# Fitting a minibinder to a site of loops and charges

How does a small protein grip a surface where oily side chains lie among charged ones? Covering nonpolar groups is usually favorable, but taking water away from a charge is costly unless a polar partner replaces it. That is the problem at this loop-rich site on an endonuclease/exonuclease/phosphatase domain-containing protein from Rhodobacterales.

Target sequence: MKIISLNAWGGQVWDALALWLSTLEPDVLCLQEVTRAPVPSPEWLRYVDPFRDLAQRADLFGDVSNLLPDHQAVFAPATRGTLVHADGVAVPSEHGLGMWVRRELALTQIAQGFVHGTFRPDGWGPEPVPRTMQVAQVTDPATDAHVCVGHFHGLRDPAGKGDTPARDAQTERAIQVFQRVWDGHAPAVLAGDFNLLPGSAAFPRFREVGLHDLIAHHGITDTRTVLYEKDQRFADYMLVSAGLLGAGFDVPAEPVVSDHRALILTT

The binder has 82 residues and meets the site with three strands and a loop.

Starting design: ERKFKIYLERLSDGRIHAIVYEVDKDGEVILVKEFYVESFDELNEHIAELLGVDLEELKRDQEDLRKAFEAGKQWNIYIKLP

Computed backbone of the complex, before any changes:
């Protein structure tokens, strides 16, 4: 089984991302920073504030679903706000998470829950902005074997990437949401852009419930690509149940499809 | 001061894939554009149009990048704008 996590950067480098996804053949694909167009929209919209005017895929969720016609898909919104049309008009836009699962596999349980804040129907609101989580029990009907797969996008705290009360609460919420699906014994994968440093207290806490950090296990030193200009190179993690520690794990620097690297587990 | 950076790769079909991006003073990416071109000259035409700079001045400033890329090296370079 091929399980992939990527902060997709809203599809900023869509052509490269689309080419890579077309060849990837994932069993489970987890994307963070996914846009969804709740109404018909142009292909591109703009994120505009006093400091930037950044192109955004209007419907990255739809775009990836179209590339993966043999996958079933679930979107989990953190917020519904607006982006800007090329003519300056505000257009509805949702931001959140997407999960794509190969059609031959069954989604036998699904949960969503917030790891920070609650759904905001009026844009992002104040920092730290809302962050949600998806979890699914993925079952192979041919063997009756299953794996619990979850992912979340960790909060950005204005204090930086160190431990904070908000991040401690996020870790507890992530465990609670994950355990709505995971029995503590089946094979498990919890991935995403956690926005944590490797020394975070979150990782001993995850290990206490049986989730082990593959970044540390494999001595990975960078989860960013060359498109990320800052010195802090860790953001993305894949935690696994003990039986999956020996699985194939890859964090490819190339092709460059985001400012984050993909995390690829092969079981 | 505006800073632009270029990531380059040569594709198996011989084309050049370029990702041109601008960073702010804090290192946040604030603009991203992809190009698929047949040559470095075509790339410089697109970059000059994107950034609103003189094409011939850009060609001079990018000559070292062109030579390194054609020698099989890949690297990023900052472009300073007026």
């Amino acid at each position: 089984m091929k399980i992939i996590s990527l902060n997709a950067w809203g599809g900023q480098v869509w052509d490269a991302l689309a080419l890579w996804l077309s060849t990837l053949e994932p069993d489970v694909l987890c994307l963070q920073e996914v846009t969804r167009a709740p109404v018909p929209s142009p292909e591109w919209l703009r994120y505009v504030d006093p400091f930037r005017d950044l192109a955004q895929r209007a419907d990255l969720f739809g775009d990836v679903s179209n590339l993966l016609p043999d996958h079933q898909a679930v979107f989990a919104p953190a917020t519904r706000g607006t982006l800007v049309h090329a003519d300056g008009v505000a257009v509805p836009s949702e931001h959140g998470l997407g999960m794509w699962v190969r059609r031959e596999l069954a989604l036998t349980q699904i949960a969503q829950g917030f790891v920070h804040g609650t759904f905001r129907p009026d844009g992002w609101g104040p920092e730290p902005v809302p962050r949600t989580m998806q979890v699914a029990q993925v079952t192979d009907p041919a063997t009756d074997a299953h794996v619990c797969v979850g992912h979340f996008h960790g909060l950005r705290d204005p204090a930086g990437k160190g431990d904070t009360p908000a991040r401690d609460a996020q870790t507890e919420r992530a465990i609670q949401v994950f355990q709505r699906v995971w029995d503590g014994h089946a094979p498990a994968v919890l991935a995403g852009d956690f926005n944590l440093l490797p020394g975070s207290a979150a990782f001993p806490r995850f290990r206490e419930v049986g989730l082990h950090d593959l970044i540390a296990h494999h001595g990975i030193t960078d989860t960013r690509t060359v498109l990320y200009e800052k010195d802090q190179r860790f953001a993305d993690y894949m935690l696994v149940s003990a039986g999956l520690l020996g699985a194939g794990f890859d964090v490819p620097a190339e092709p460059v499809v985001s400012d984050h690297r993909a995390l690829i587990l092969t079981t | 001061e505006r800073k632009f950076k270029i990531y380059l790769e040569r594709l198996s079909d011989g084309r050049i894939h370029a990702i041109v991006y601008e960073v702010d003073k804090d290192g946040e990416v604030i603009l991203v554009k992809e190009f698929y071109v047949e040559s470095f000259d075509e790339l410089n035409e697109h970059i000059a149009e994107l950034l609103g700079v003189d094409l011939e001045e850009l060609k001079r400033d990018q000559e070292d990048l062109r030579k390194a890329f054609e020698a099989g090296k890949q690297w990023n370079i900052y472009i300073k704008l007026p």

Every structure and every change in binding described here is a computational prediction, unconfirmed by measurement. Each variant makes one swap in the incumbent, the best design so far.

## 1. E28D

The binder's loop residue E28 forms salt bridges with target R156 and K230 and rests against the latter. Before E28D goes on an order sheet, should we expect it to hurt binding?

No, it is predicted to be essentially neutral, and the incumbent stays. The shorter aspartate keeps only the K230 bridge, which suggests that the R156 pairing adds little.

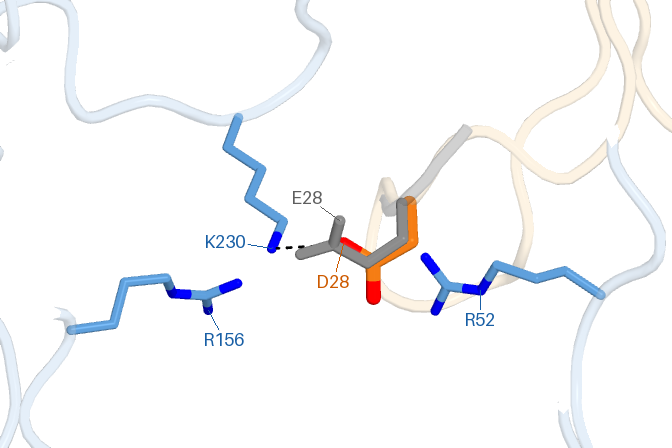
E28D near target R52, R156 and K230, with the old side chain gray, the new one orange and target residues blue. Only one of the repeated predictions is pictured each time, with dashes for its possible hydrogen bonds; a bond that most other predictions lack is treated as absent in the text.

## 2. K5I

On the binder's first strand, K5 lies against target E229 and pairs with its charge. Does the K5I variant gain or lose affinity?

It loses a great deal of predicted affinity, so lysine stays. The variant cannot be placed reliably on the target. Isoleucine offers neither positive charge nor comparable reach, so the missing salt bridge is a likely cause.

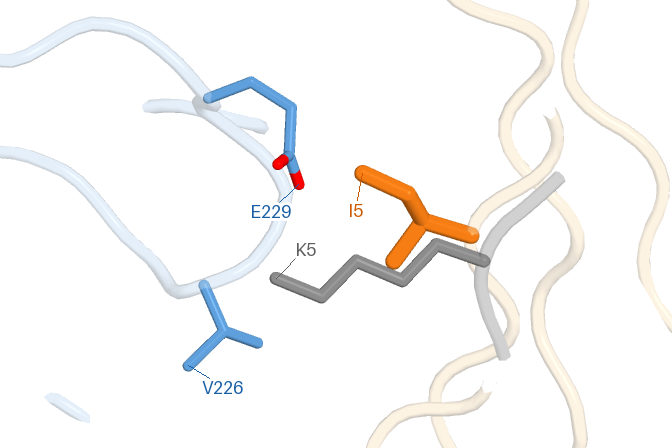
K5I, with the variant laid onto the earlier design's pose, beside target V226 and E229.

## 3. I30L

I30, on the binder's third strand, leans on target R52. Is binding worse or better with I30L?

Neither: computed binding hardly moves, and isoleucine is retained. Leucine gives up the R52 contact and only grazes target F51 and L54, so that particular fit seems dispensable.

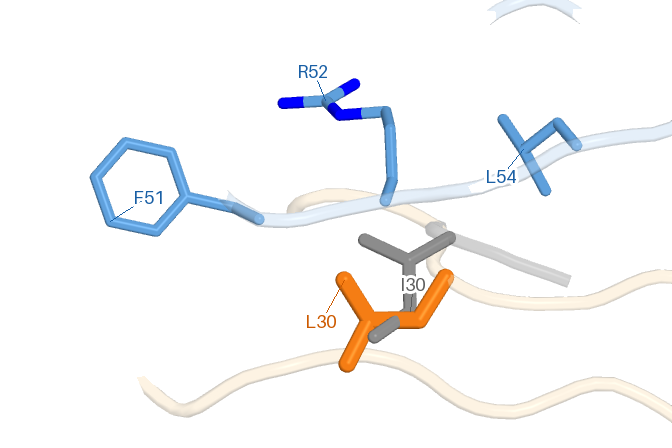
I30L with target F51, R52 and L54.

## 4. L31F

Next along that strand, binder L31 just brushes target L54. Is L31F harmful or helpful to the complex?

It is roughly neutral in the model, and the incumbent stands. Phenylalanine meets L54 just as lightly, so the extra nonpolar bulk apparently finds little to cover.

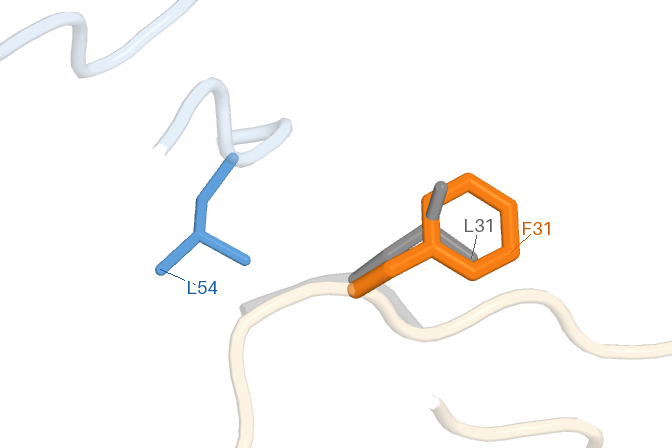
L31F beside target L54.

## 5. Y21D

From the binder's second strand, Y21 lies against target L227 and E229 and hydrogen-bonds to both E229 and the backbone of V226. Would you expect Y21D to loosen the binder's hold?

Yes, the predicted hold loosens sharply, and the swap is dropped. No dependable bound arrangement emerges. Aspartate removes the broad ring and would put a negative charge near target E229, and either change could be responsible.

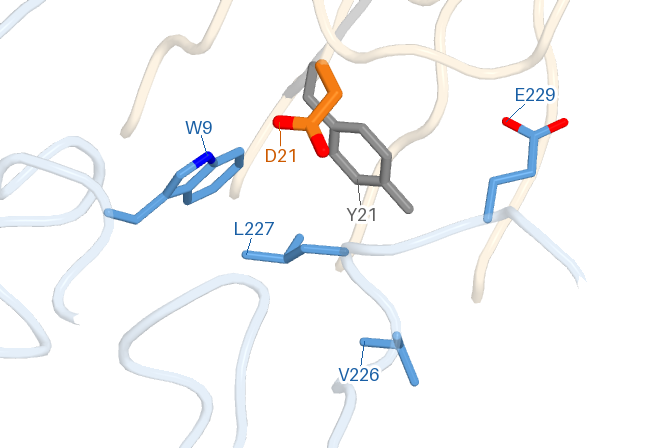
Y21D among target W9, V226, L227 and E229.

## 6. Y36I

Binder Y36, on the third strand, sits against D15 in a target helix. Is Y36I likely to harm binding?

No, it is predicted to help, and this variant becomes the incumbent. Isoleucine still contacts D15, while other contacts shift. Binder Y7 gains a hydrogen bond to target E254, and binder E9 settles against target P255, though close to the like charge of E254. Binder Y21 loses its bond to the target's V226 backbone, and binder E28 its bridge to R156.

Isoleucine branches near the backbone, a shape that suits strands, and it may let the sheet seat better. The local contact alone does not explain the gain.

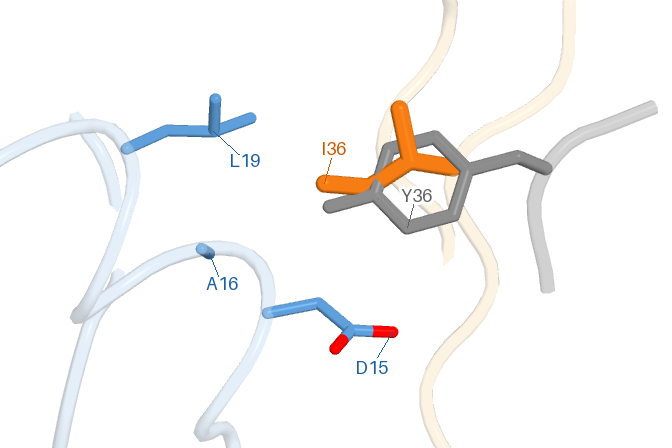
Y36I with target D15, A16 and L19.

## 7. V32S

V32, also on the binder's third strand, presses against target W9. If we order V32S, should we expect binding to suffer?

Yes, predicted binding suffers badly, and valine stays. Serine makes a hydrogen bond to target Q12, and binder N76 gains one to the target's V226 backbone. However, binder Y7 loses its bond to target E254, binder E9 its bond to the backbone of target V256, and binder I19 its contact with V256. The new polar links probably cannot repay the loss of nonpolar contact with the tryptophan and the disturbance farther away.

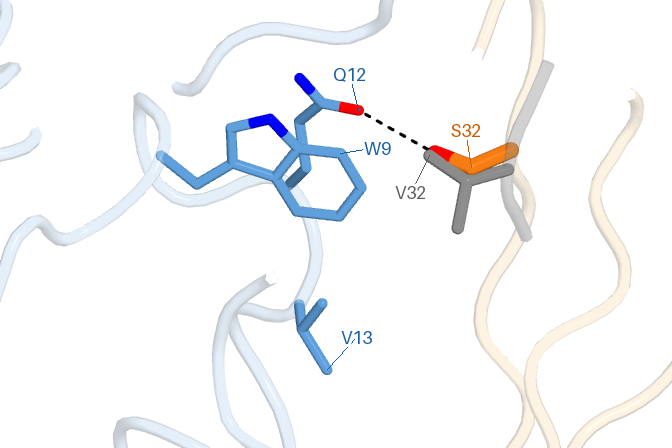
V32S with target W9, Q12 and V13.

## 8. V29Y

The binder's loop residue V29 also touches target W9. Compared with the incumbent, does V29Y gain or lose affinity?

Neither: modelled affinity is conserved, and the swap is not adopted. The binder docks differently, with tyrosine hydrogen-bonding to target R52 and lying against E127 and P158. Similar outcomes can thus conceal different interfaces.

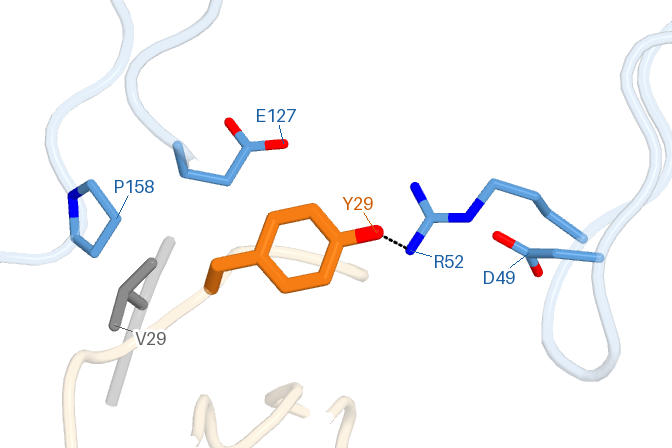
V29Y, with the old binder laid onto the new pose, near target D49, R52, E127 and P158.

## 9. E28Q

In the incumbent, binder E28 rests on target K230 and forms a salt bridge with it. With E28Q, is the hold on the target weaker or stronger?

The prediction is about the same, so glutamate remains. Glutamine hydrogen-bonds to K230, while binder Y21 stops nestling against target E229. A neutral polar partner appears to serve this lysine about as well as a charged one.

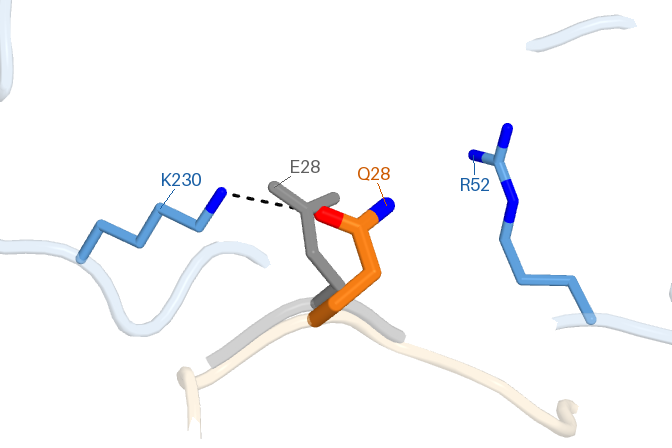
E28Q beside target R52 and K230.

## 10. H17S

H17, on the incumbent's second strand, contacts A16 in the target helix. Would H17S help or harm the complex?

It does severe harm to predicted binding and is discarded. Serine finds no consistent partner, binder Y7 loses its bond to target E254, and binder I19 parts from target V256. Both of those more distant losses also accompany V32S, suggesting that histidine's bulk helps position the whole sheet.

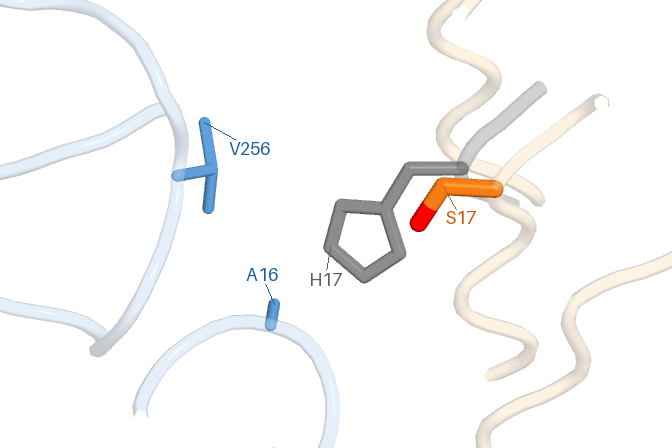
H17S with target A16 and V256.

## 11. L31Y

Back on the third strand, binder L31 still makes only glancing contact with target L54. Should L31Y weaken the grip?

No, the computed grip tightens, and L31Y joins Y36I in the incumbent. Tyrosine also only skims L54, and binder Y21 no longer lies snugly against target E229, so the contacts do not explain the improvement. Since phenylalanine is neutral here, the hydroxyl may matter, but that swap belongs to a design without Y36I and the comparison is imperfect.

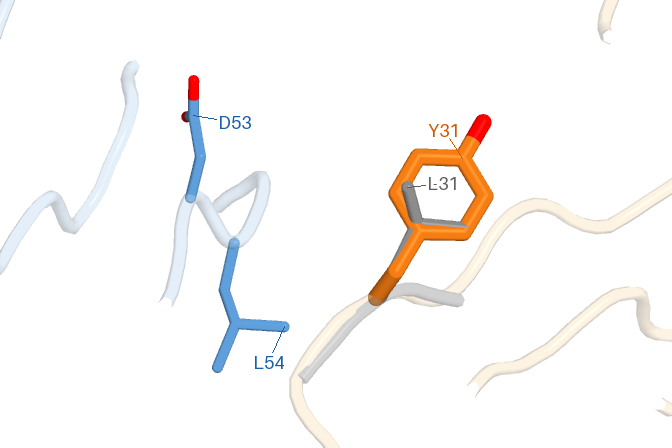
L31Y beside target D53 and L54.

## 12. I19L

I19, on the binder's second strand, fits among target V13, L227 and V256. Is I19L likely to be harmful?

No, it is expected to be neutral, and the incumbent holds. Leucine touches the same partners, so this oily patch seems to accept either shape. Binder E28 gains a salt bridge to target R52 and binder V29 a contact with target L227, without evident benefit.

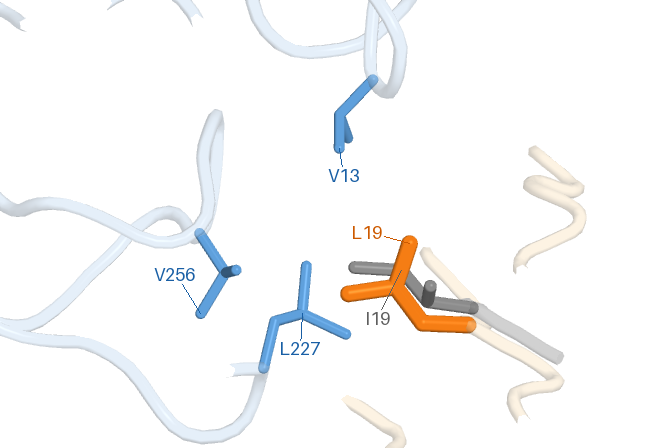
I19L among target V13, L227 and V256.

## 13. V29A

V29A trims the binder loop's valine where it meets target W9. Before ordering it, would you predict a cost to binding?

There is essentially none in the model, but no gain either, so valine stays. Alanine still reaches W9, and the backbones of binder I30 and target D53 form a hydrogen bond. A methyl group may suffice here, or the new bond may offset a small loss.

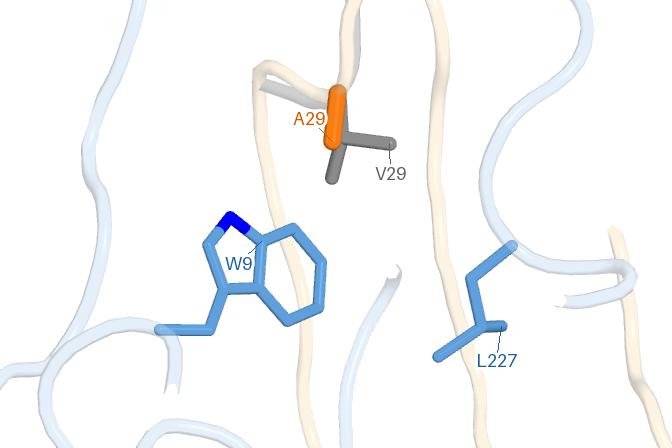
V29A with target W9 and L227.

## 14. E28D

Binder E28 still lies against target K230 and pairs with its charge. With Y36I and L31Y now present, does E28D raise or lower affinity?

Neither: predicted affinity is again conserved, and the incumbent is kept. Aspartate preserves the salt bridge without the close packing, reinforcing the inference that side-chain length matters little here.

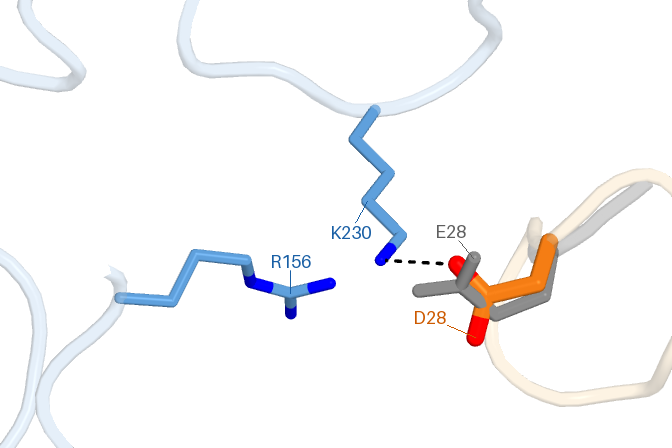
E28D beside target R156 and K230.

## What this target wants

The best design carries L31Y/Y36I and is predicted to bind far better than the starting one.

Final sequence: ERKFKIYLERLSDGRIHAIVYEVDKDGEVIYVKEFIVESFDELNEHIAELLGVDLEELKRDQEDLRKAFEAGKQWNIYIKLP

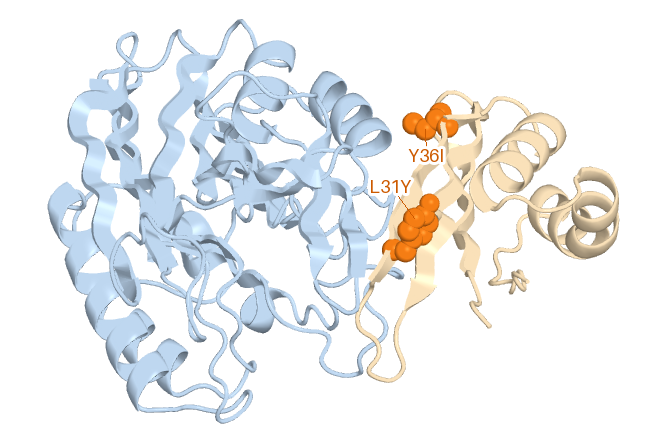
The whole final complex, with the target pale blue, the binder pale orange and the side chains that differ from the start as orange spheres.

The predictions favor a positive side chain at binder position 5, facing target E229, and a tyrosine at 21 that covers L227 and bonds to E229. They favor histidine over serine at 17, and either isoleucine or leucine at 19. Valine is strongly preferred to serine at 32, although it is not among the final model's clear contacts. Isoleucine at 36 and tyrosine at 31 each improve predicted binding, for uncertain reasons.

Binder Y7 and E9 engage the target loop from E254 to V256, and binder E34 bonds to the target backbone from W14 to A16, though no swap tests these positions. There is more freedom at binder positions 28 to 30: glutamate, aspartate or glutamine can partner target K230, alanine serves at 29, and leucine at 30. Tyrosine at 29 is tolerated but changes the pose.

The models argue against removing the binder's positive charge beside target E229, replacing the ring of binder Y21 with an acid, or shrinking binder positions 17 and 32 to serine, even when a new hydrogen bond comes in exchange.